Student: How does an antibody grip a surface where greasy side chains, exposed glycine backbone and both kinds of charge lie close together?

Tutor: That is the problem posed by the S1 motif domain of ribosomal protein bS1 from Buchnera aphidicola. The structures here are modelled, so every effect on binding is a prediction.

Student: The target sequence is: GIEIKGIVKNLTDYGAFVDLGGVDGLLHITDMAWKRVKHPSEIVNVGDEINVKILKFDKERTRVSLGLK

The starting Fv, numbered sequentially along each chain, is: VH: QVQLQESGPGLVKPSETLSLTCTVSGGSISRSWWSWIRQPPGKGLEWIGYIFLRRIPRYNPSLKSRVTISVDTAKNQFSLNLNSVTAADTAVYYCARLLRPSPDDENPDDNMDVWGQGTPVTVSS VL: DIVMTQSPLSLPVTPGEPASMSCRSSQSVQLAEDLNLLDWYLQKPGQSPQLLIYLASFRASGVSDRFSGSGSGTNFTLKISRVEAEDVGVYYCMQYGHGQITFGPGTKVDIK

Modelled complex:
């Protein structure tokens, strides 16, 4: 899991899509904080530059999963 | 289908500002990388910069001091200003929406690259 | 800054035969296992560039399965299993893993 800066691209009820410099990752709501979060906007906003950790890459689905630590 | 077309002067005098506009049709300027890339005669491709989220630019460090990229949402256009040009800035200039892989499958238009035809610019007295 | 190199710079080919070219970055573009921020573009004579391969190994939509990409970290390869006349042009690798985009110098593919 590499730490990288990303820019929040858009928010959904289940998480935030974050631009990692040419590939987007999903920061799922359950990975945003140690406590439960009802909506991603409690933690981040579109356009924020945030530090994220790459949790995994699912090559078959081309999906990058992220965490805030 | 999204299409991009560059426009602007083909001849610019040294020390002046090169101004180009990319007109986007068939879609709106989205959350992708709306980019400027150039190619000097007989040479390779050089990234100039892009603008993201209509307001967050990123620039090639070698050009950063002279480059501004901006969006005009009302005209559905994004633009390049390159200050203080020299003969080394002579090139074909492309605008492009670069592919950005995303796990958000419900927005597939952001997963296709689209390029303009390119516009030649000569810097000469 | 990231320096990209490509080898060979000129690649004469014979239709029907395989071709291979390489791209090297001065720093790793790998973000995770199997996740490498490197794309391949083809610029045919007189045309704008077109995407062939993204994330090192994924073919872009509409690209022939004769093209395949591989590699990781700092060393990447593009292969054409059976060269066709329409494959002539300049092939560029492009890295985007360090907050900036860098193109390689290109491999010019021509028919012998």
């Amino acid at each position: 899991g590499i730490e990288i800066k990303g820019i929040v691209k858009n928010l959904t009820d289940y998480g935030a899509f974050v631009d990692l410099g040419g590939v987007d990752g999903l920061l799922h709501i359950t990975d945003m904080a140690w406590k439960r979060v009802k909506h991603p906007s409690e933690i981040v906003n579109v356009g924020d530059e945030i530090n994220v950790k790459i949790l995994k890459f699912d090559k078959e689905r081309t999906r990058v999963s992220l965490g805030l630590k | 289908q999204v299409q991009l077309q560059e426009s602007g002067p083909g001849l610019v005098k040294p020390s002046e500002t090169l101004s180009l506009t990319c007109t986007v049709s068939g879609g709106s300027i989205s959350r992708s990388w709306w980019s400027w890339i150039r190619q000097p005669p007989g040479k390779g491709l050089e990234w100039i910069g892009y603008i993201f989220l209509r307001r967050i630019p990123r620039y090639n460090p070698s050009l950063k001091s002279r480059v501004t990229i901006s969006v005009d949402t009302a005209k559905n256009q994004f633009s390049l200003n390159l200050n203080s040009v020299t003969a080394a800035d002579t090139a074909v200039y492309y605008c492009a929406r670069l592919l950005r892989p995303s796990p958000d499958d419900e927005n597939p238009d952001d997963n296709m690259d689209v390029w303009g035809q390119g516009t030649p610019v000569t810097v000469s007295s | 800054d990231i320096v990209m190199t490509q080898s060979p710079l000129s690649l004469p080919v014979t239709p029907g035969e395989p071709a291979s070219m390489s791209c090297r970055s001065s720093q790793s573009v790998q973000l995770a296992e199997d996740l490498n921020l490197l794309d391949w573009y083809l610029q045919k004579p007189g045309q704008s560039p077109q995407l062939l391969i993204y994330l090192a190994s994924f073919r872009a939509s509409g690209v022939s399965d004769r093209f395949s990409g591989s590699g990781s970290g700092t060393n990447f390869t593009l292969k054409i299993s059976r060269v066709e006349a329409e494959d002539v042009g300049v092939y560029y690798c492009m890295q985007y893993g360090h907050g900036q985009i860098t193109f390689g110098p290109g491999t010019k593919v021509d028919i012998k």

Would D to M at heavy-chain position 104, with Y to M at light-chain 96, bind better or worse?

Tutor: Neither; predicted binding is about the same. In CDR-H3, M104 extends its contact from target F17 to G25, L26 and R63, while CDR-L3's M96 still meets target G22. Heavy-chain R100 loses its salt bridges to target D19 and D24, perhaps offsetting that gain. The start remains the parent.

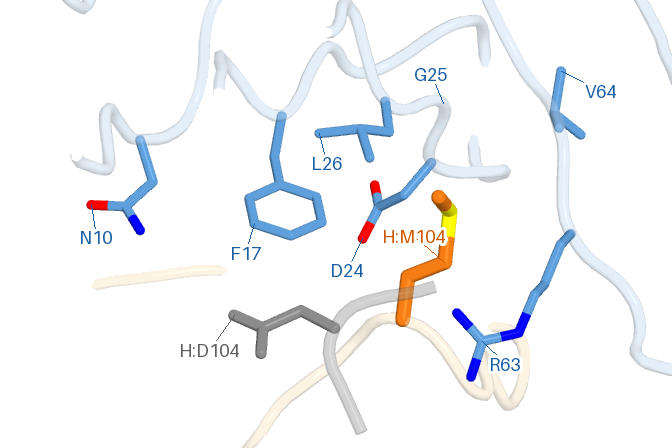
Heavy-chain D to M at 104 near target F17, L26 and R63, with the old side chain gray, the new orange and target residues blue. The close-ups each come from a single predicted structure, whose polar contacts are dashed; some don't hold up in repeat predictions, and the text doesn't count them.

Student: Does S to T at heavy-chain 102, with L to N at light-chain 35, push affinity up or down?

Tutor: Sharply down, in prediction, with no reliable pose. S102 hydrogen-bonds to target D24 in the parent, and CDR-L1's L35 lies against target F57 and V64. Polar asparagine may suit that greasy patch poorly, though either edit could be responsible.

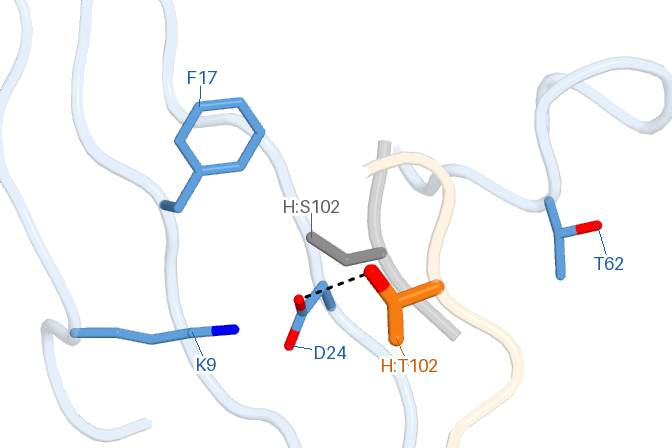
Heavy-chain S to T at 102 near target K9 and D24.

Student: Is binding better after heavy-chain F to G at 52, P to L at 103 and D to E at 105?

Tutor: Not better; it is modelled as unchanged. CDR-H2's position 52 gives up target I7, K9 and D19. L103 keeps most of proline's contacts, and E105 loses the salt bridge to target R63. The contacts don't explain why this costs so little.

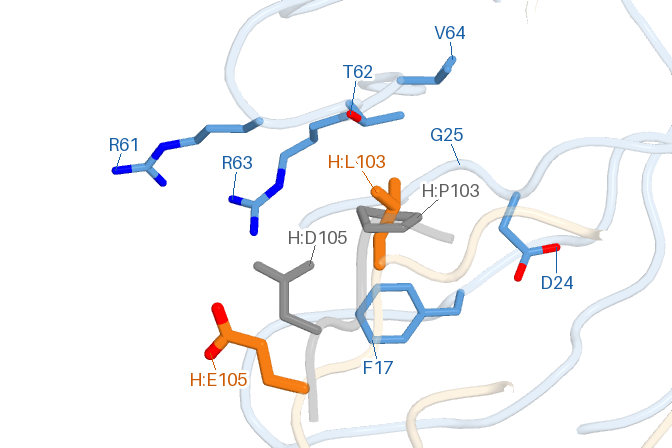
Heavy-chain P to L at 103 and D to E at 105 near target F17 and R63.

Student: How do R to D at heavy-chain 31 and L to M at light-chain 37 affect the bound state?

Tutor: It is computed to be essentially unaltered. CDR-H1's position 31 still touches target K9 but loses the hydrogen bond to its backbone, which seems dispensable. M37 stays hydrophobic against target V23 and adds G22.

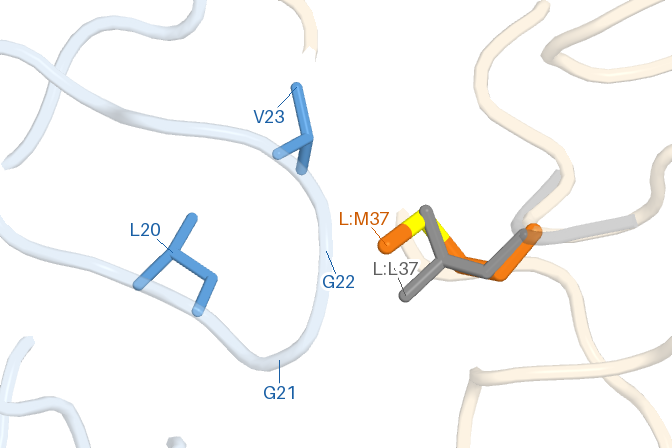
Light-chain L to M at 37 near target G22 and V23.

Student: Tell me what R to F at heavy-chain 100, with Y to W at light-chain 96, does to affinity.

Tutor: It lowers predicted affinity greatly, leaving no trustworthy pose. Phenylalanine cannot replace R100's salt bridges to target D19 and D24, and tryptophan may crowd target G22.

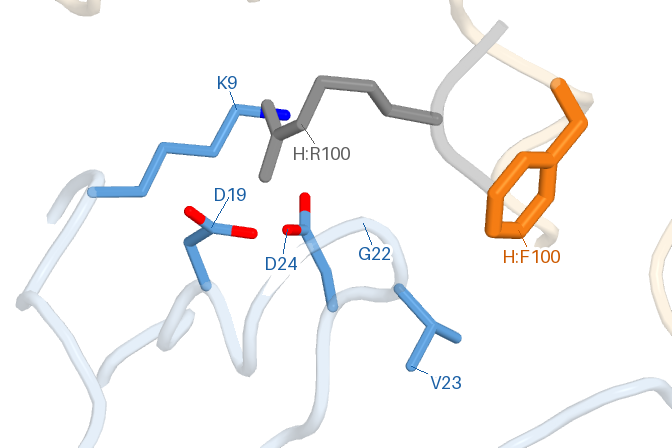
Heavy-chain R to F at 100, overlaid on the parent's pose, near target D19 and D24.

Student: Is R to Y at heavy-chain 100, with L to I at light-chain 37, predicted to bind more strongly?

Tutor: No, it appears to bind more weakly. Y100 hydrogen-bonds to target D19 but offers no charge, and I37 only grazes target V23. Either could matter, especially since the first round lost R100's salt bridges without a net penalty.

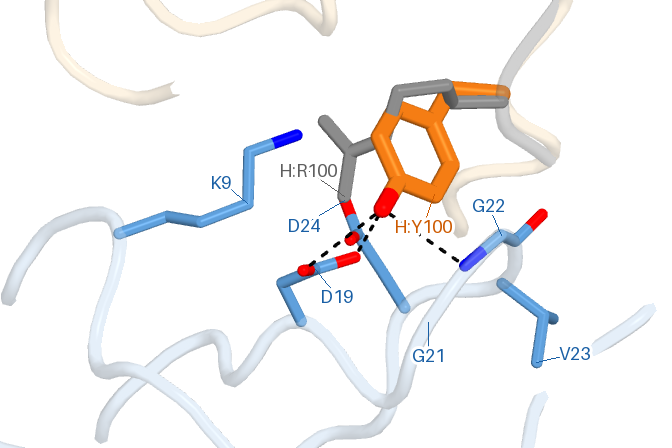
Heavy-chain R to Y at 100 near target D19, G22 and D24.

Student: Would L to W at heavy-chain 53, with light-chain E to V at 33 and F to E at 58, bind better or worse?

Tutor: About the same, by prediction. W53 trades contact with target V46 for a hydrogen bond to K9's backbone. Position 33 stays marginal, while CDR-L2's position 58 loses its packing against target F57, K59 and T62. Gains and losses may cancel.

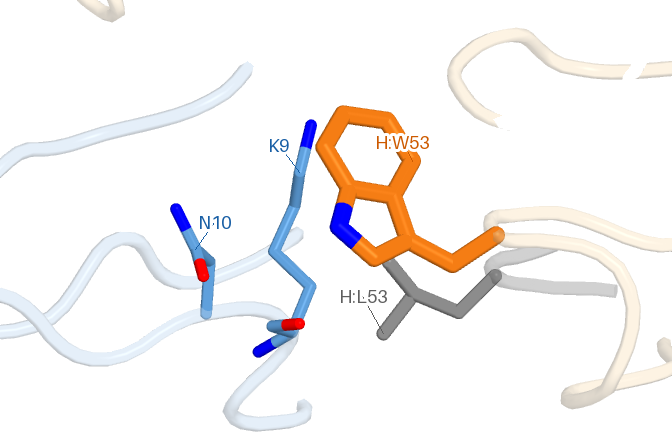
Heavy-chain L to W at 53 near target K9 and N10, with the parent overlaid on the new pose.

Student: Does D to E at heavy-chain 105, with L to R at light-chain 31, move affinity up or down?

Tutor: Neither direction, the model suggests. Here E105 preserves the salt bridge to target R63. R31 loses target I54 but keeps I4, plausibly through its hydrocarbon stem.

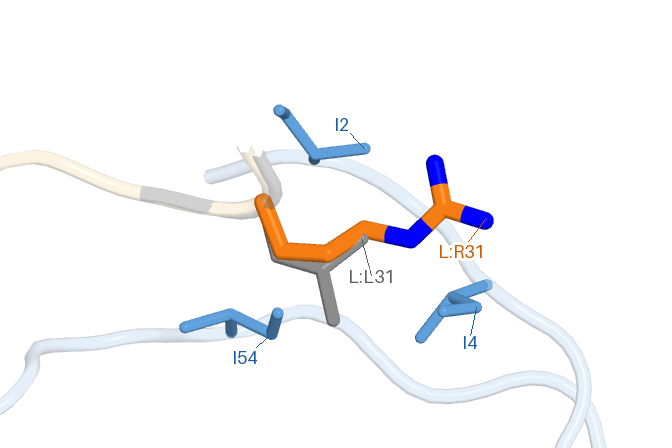
Light-chain L to R at 31 near target I4 and I54.

Student: Is binding better after light-chain E to G at 33 and L to H at 37?

Tutor: No, it is predicted to be much worse, and the pose is uncertain. E33 hardly meets the target, but glycine could loosen CDR-L1. Polar histidine may also be a poor substitute for leucine against target V23.

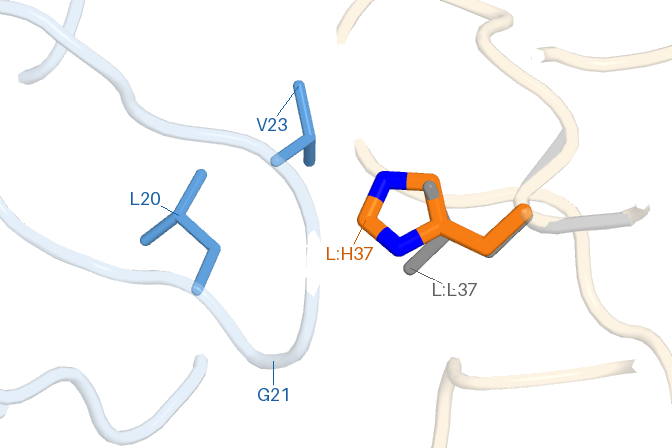
Light-chain L to H at 37, overlaid on the parent's pose, near target G21 and V23.

Student: What is the impact of heavy-chain P to L at 101 and P to D at 103 on the bound state?

Tutor: It is stabilised in the model, and this becomes the parent. L101 keeps target V23 and the backbone hydrogen bond to D24, and adds another to G22; unlike proline, leucine has a backbone NH to donate. D103 exchanges broad packing around target F17 for a salt bridge to R63. Both plausibly help.

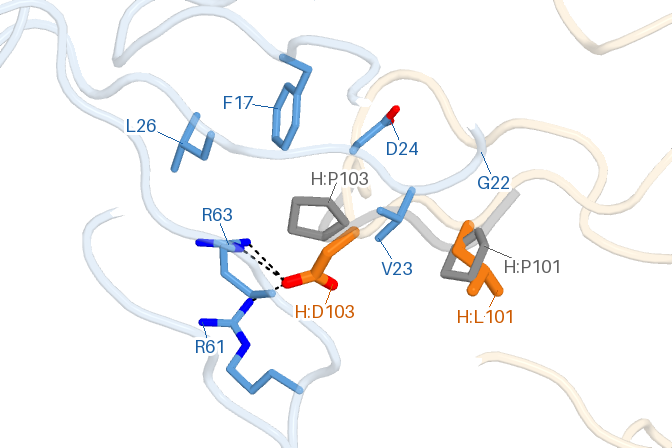
Heavy-chain P to L at 101 and P to D at 103 near target G22, D24 and R63.

Student: What do F to I at heavy-chain 52 and Q to Y at light-chain 30 do to affinity?

Tutor: They leave predicted affinity about level, so the parent stays. I52 retreats from target K9 and D19 and just brushes I7. Y30 settles against target I2, and light-chain D34 gains a salt bridge to target K59, possibly compensating.

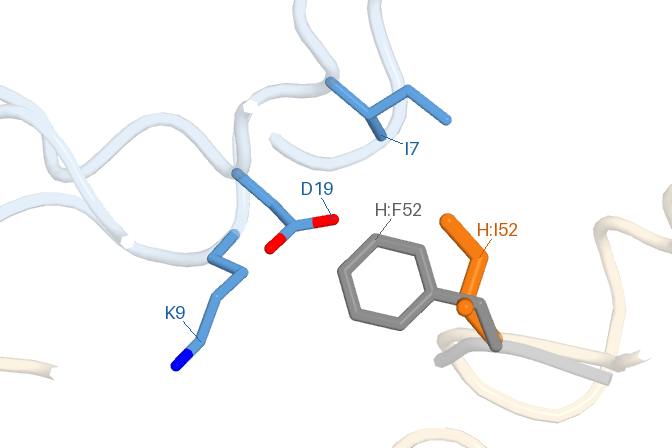
Heavy-chain F to I at 52 near target I7, K9 and D19.

Student: Do heavy-chain S to R at 102 and D to M at 103 strengthen predicted binding?

Tutor: No, it appears comparable. R102 loses serine's hydrogen bond to target D24. M103 gives up the salt bridge to target R63 but covers F17 and G25, and its backbone bonds to D24. Packing may substitute for charge here.

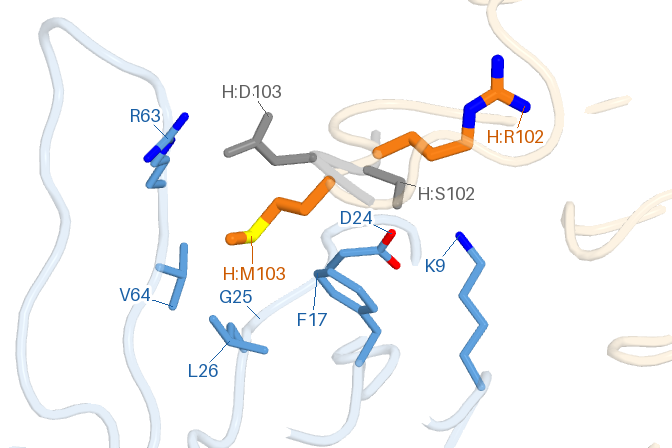
Heavy-chain S to R at 102 and D to M at 103 near target F17, D24 and R63.

Student: Would heavy-chain I to L at 56 and L to A at 101, with light-chain Y to H at 96, bind better or worse?

Tutor: Better, by prediction, making this the new parent. H96 hydrogen-bonds to target G21's backbone, where tyrosine only packed. L56 loosens contact with target I7, and A101 loses its backbone bonds and target V23. Histidine is an appealing explanation, but it isn't tested alone.

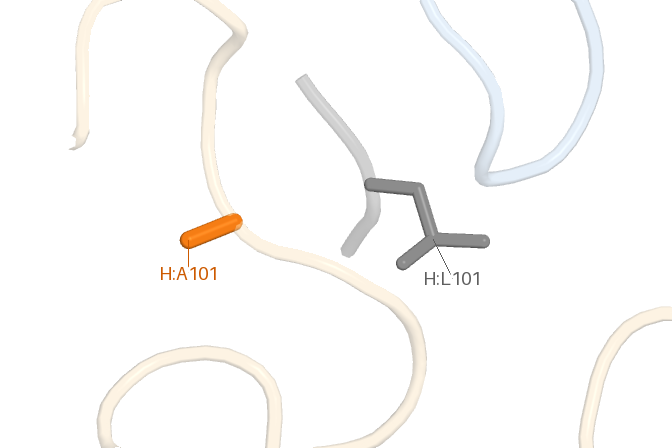
Heavy-chain L to A at 101, with the parent overlaid on the new pose and no target residue close enough to draw.

Student: Does heavy-chain F to N at 52, with light-chain L to F at 35 and F to Y at 58, push affinity up or down?

Tutor: Far down, in prediction, without a dependable pose. In the parent, F52 touches target I7 and D19, L35 touches V23 and F57, and F58 touches T62. Other replacements at 52 and 58 were tolerated, so suspicion falls on crowding at 35.

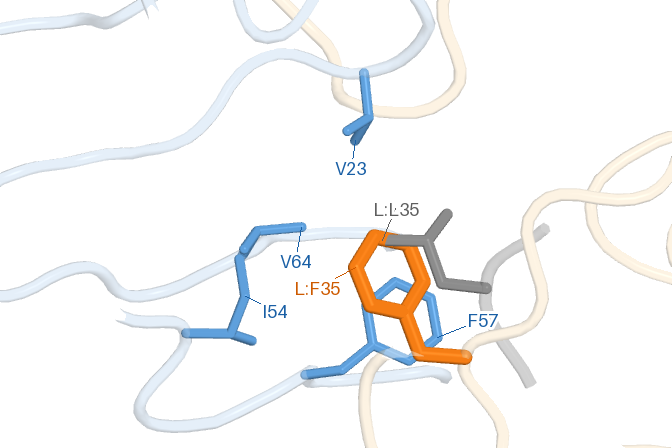
Light-chain L to F at 35 near target V23, F57 and V64.

Student: Is binding better after heavy-chain L to F at 99 and A to L at 101?

Tutor: Better, yes, as modelled, and both edits are kept. L101 restores the backbone bonds to target G22 and D24 and packs against V23 and T62, while heavy-chain R100 regains its salt bridge to target D19. F99 loses target G22 and makes no lasting contact, so any contribution is probably indirect.

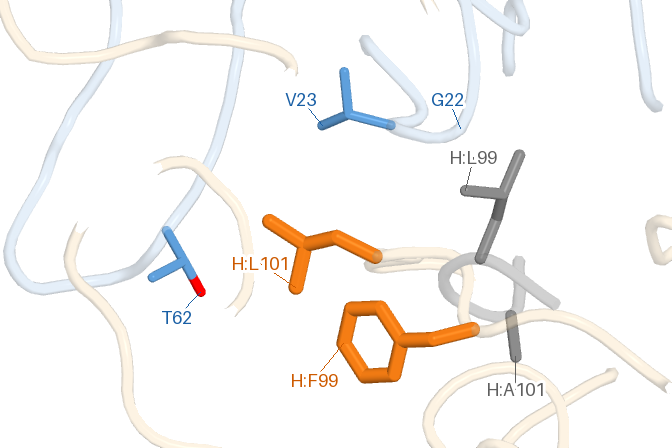
Heavy-chain A to L at 101 and L to F at 99 near target G22, V23 and T62, with the parent overlaid on the new pose.

Student: Which design is best overall?

Tutor: This one, carrying heavy-chain L56, F99, L101 and D103 and light-chain H96. It has a confident modelled interface and is predicted to bind far better than the start.

Its sequence is: VH: QVQLQESGPGLVKPSETLSLTCTVSGGSISRSWWSWIRQPPGKGLEWIGYIFLRRLPRYNPSLKSRVTISVDTAKNQFSLNLNSVTAADTAVYYCARLFRLSDDDENPDDNMDVWGQGTPVTVSS VL: DIVMTQSPLSLPVTPGEPASMSCRSSQSVQLAEDLNLLDWYLQKPGQSPQLLIYLASFRASGVSDRFSGSGSGTNFTLKISRVEAEDVGVYYCMQHGHGQITFGPGTKVDIK

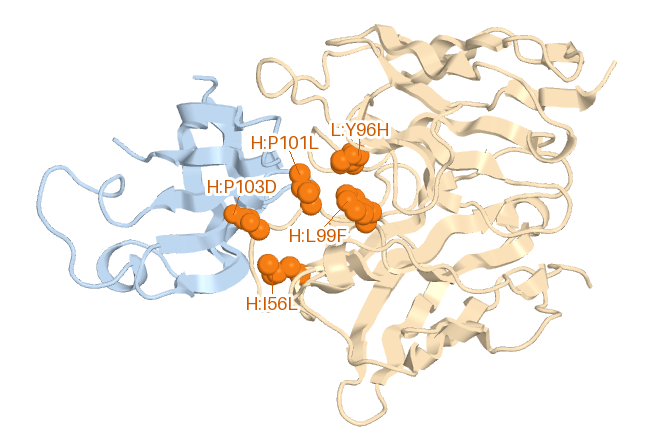
The whole final complex, with the target pale blue, the binder pale orange and side chains that differ from the start as orange spheres.

Student: So what does this target want?

Tutor: The predictions favor partners for the exposed backbone from target G21 to D24: light-chain H96, and heavy-chain L101, whose side chain also covers V23. Around these they favor matched charges, with heavy-chain R100 facing target D19 and D24, D103 facing R63 and D110 facing K9, although methionine also serves at 103. Light-chain 35 and 37 seem to need moderately sized hydrophobic side chains, leucine or, at 37, methionine.

They disfavor aromatics at heavy-chain 100, asparagine or phenylalanine at light-chain 35, and histidine or isoleucine at light-chain 37. Each came with other edits, so those warnings remain inferences.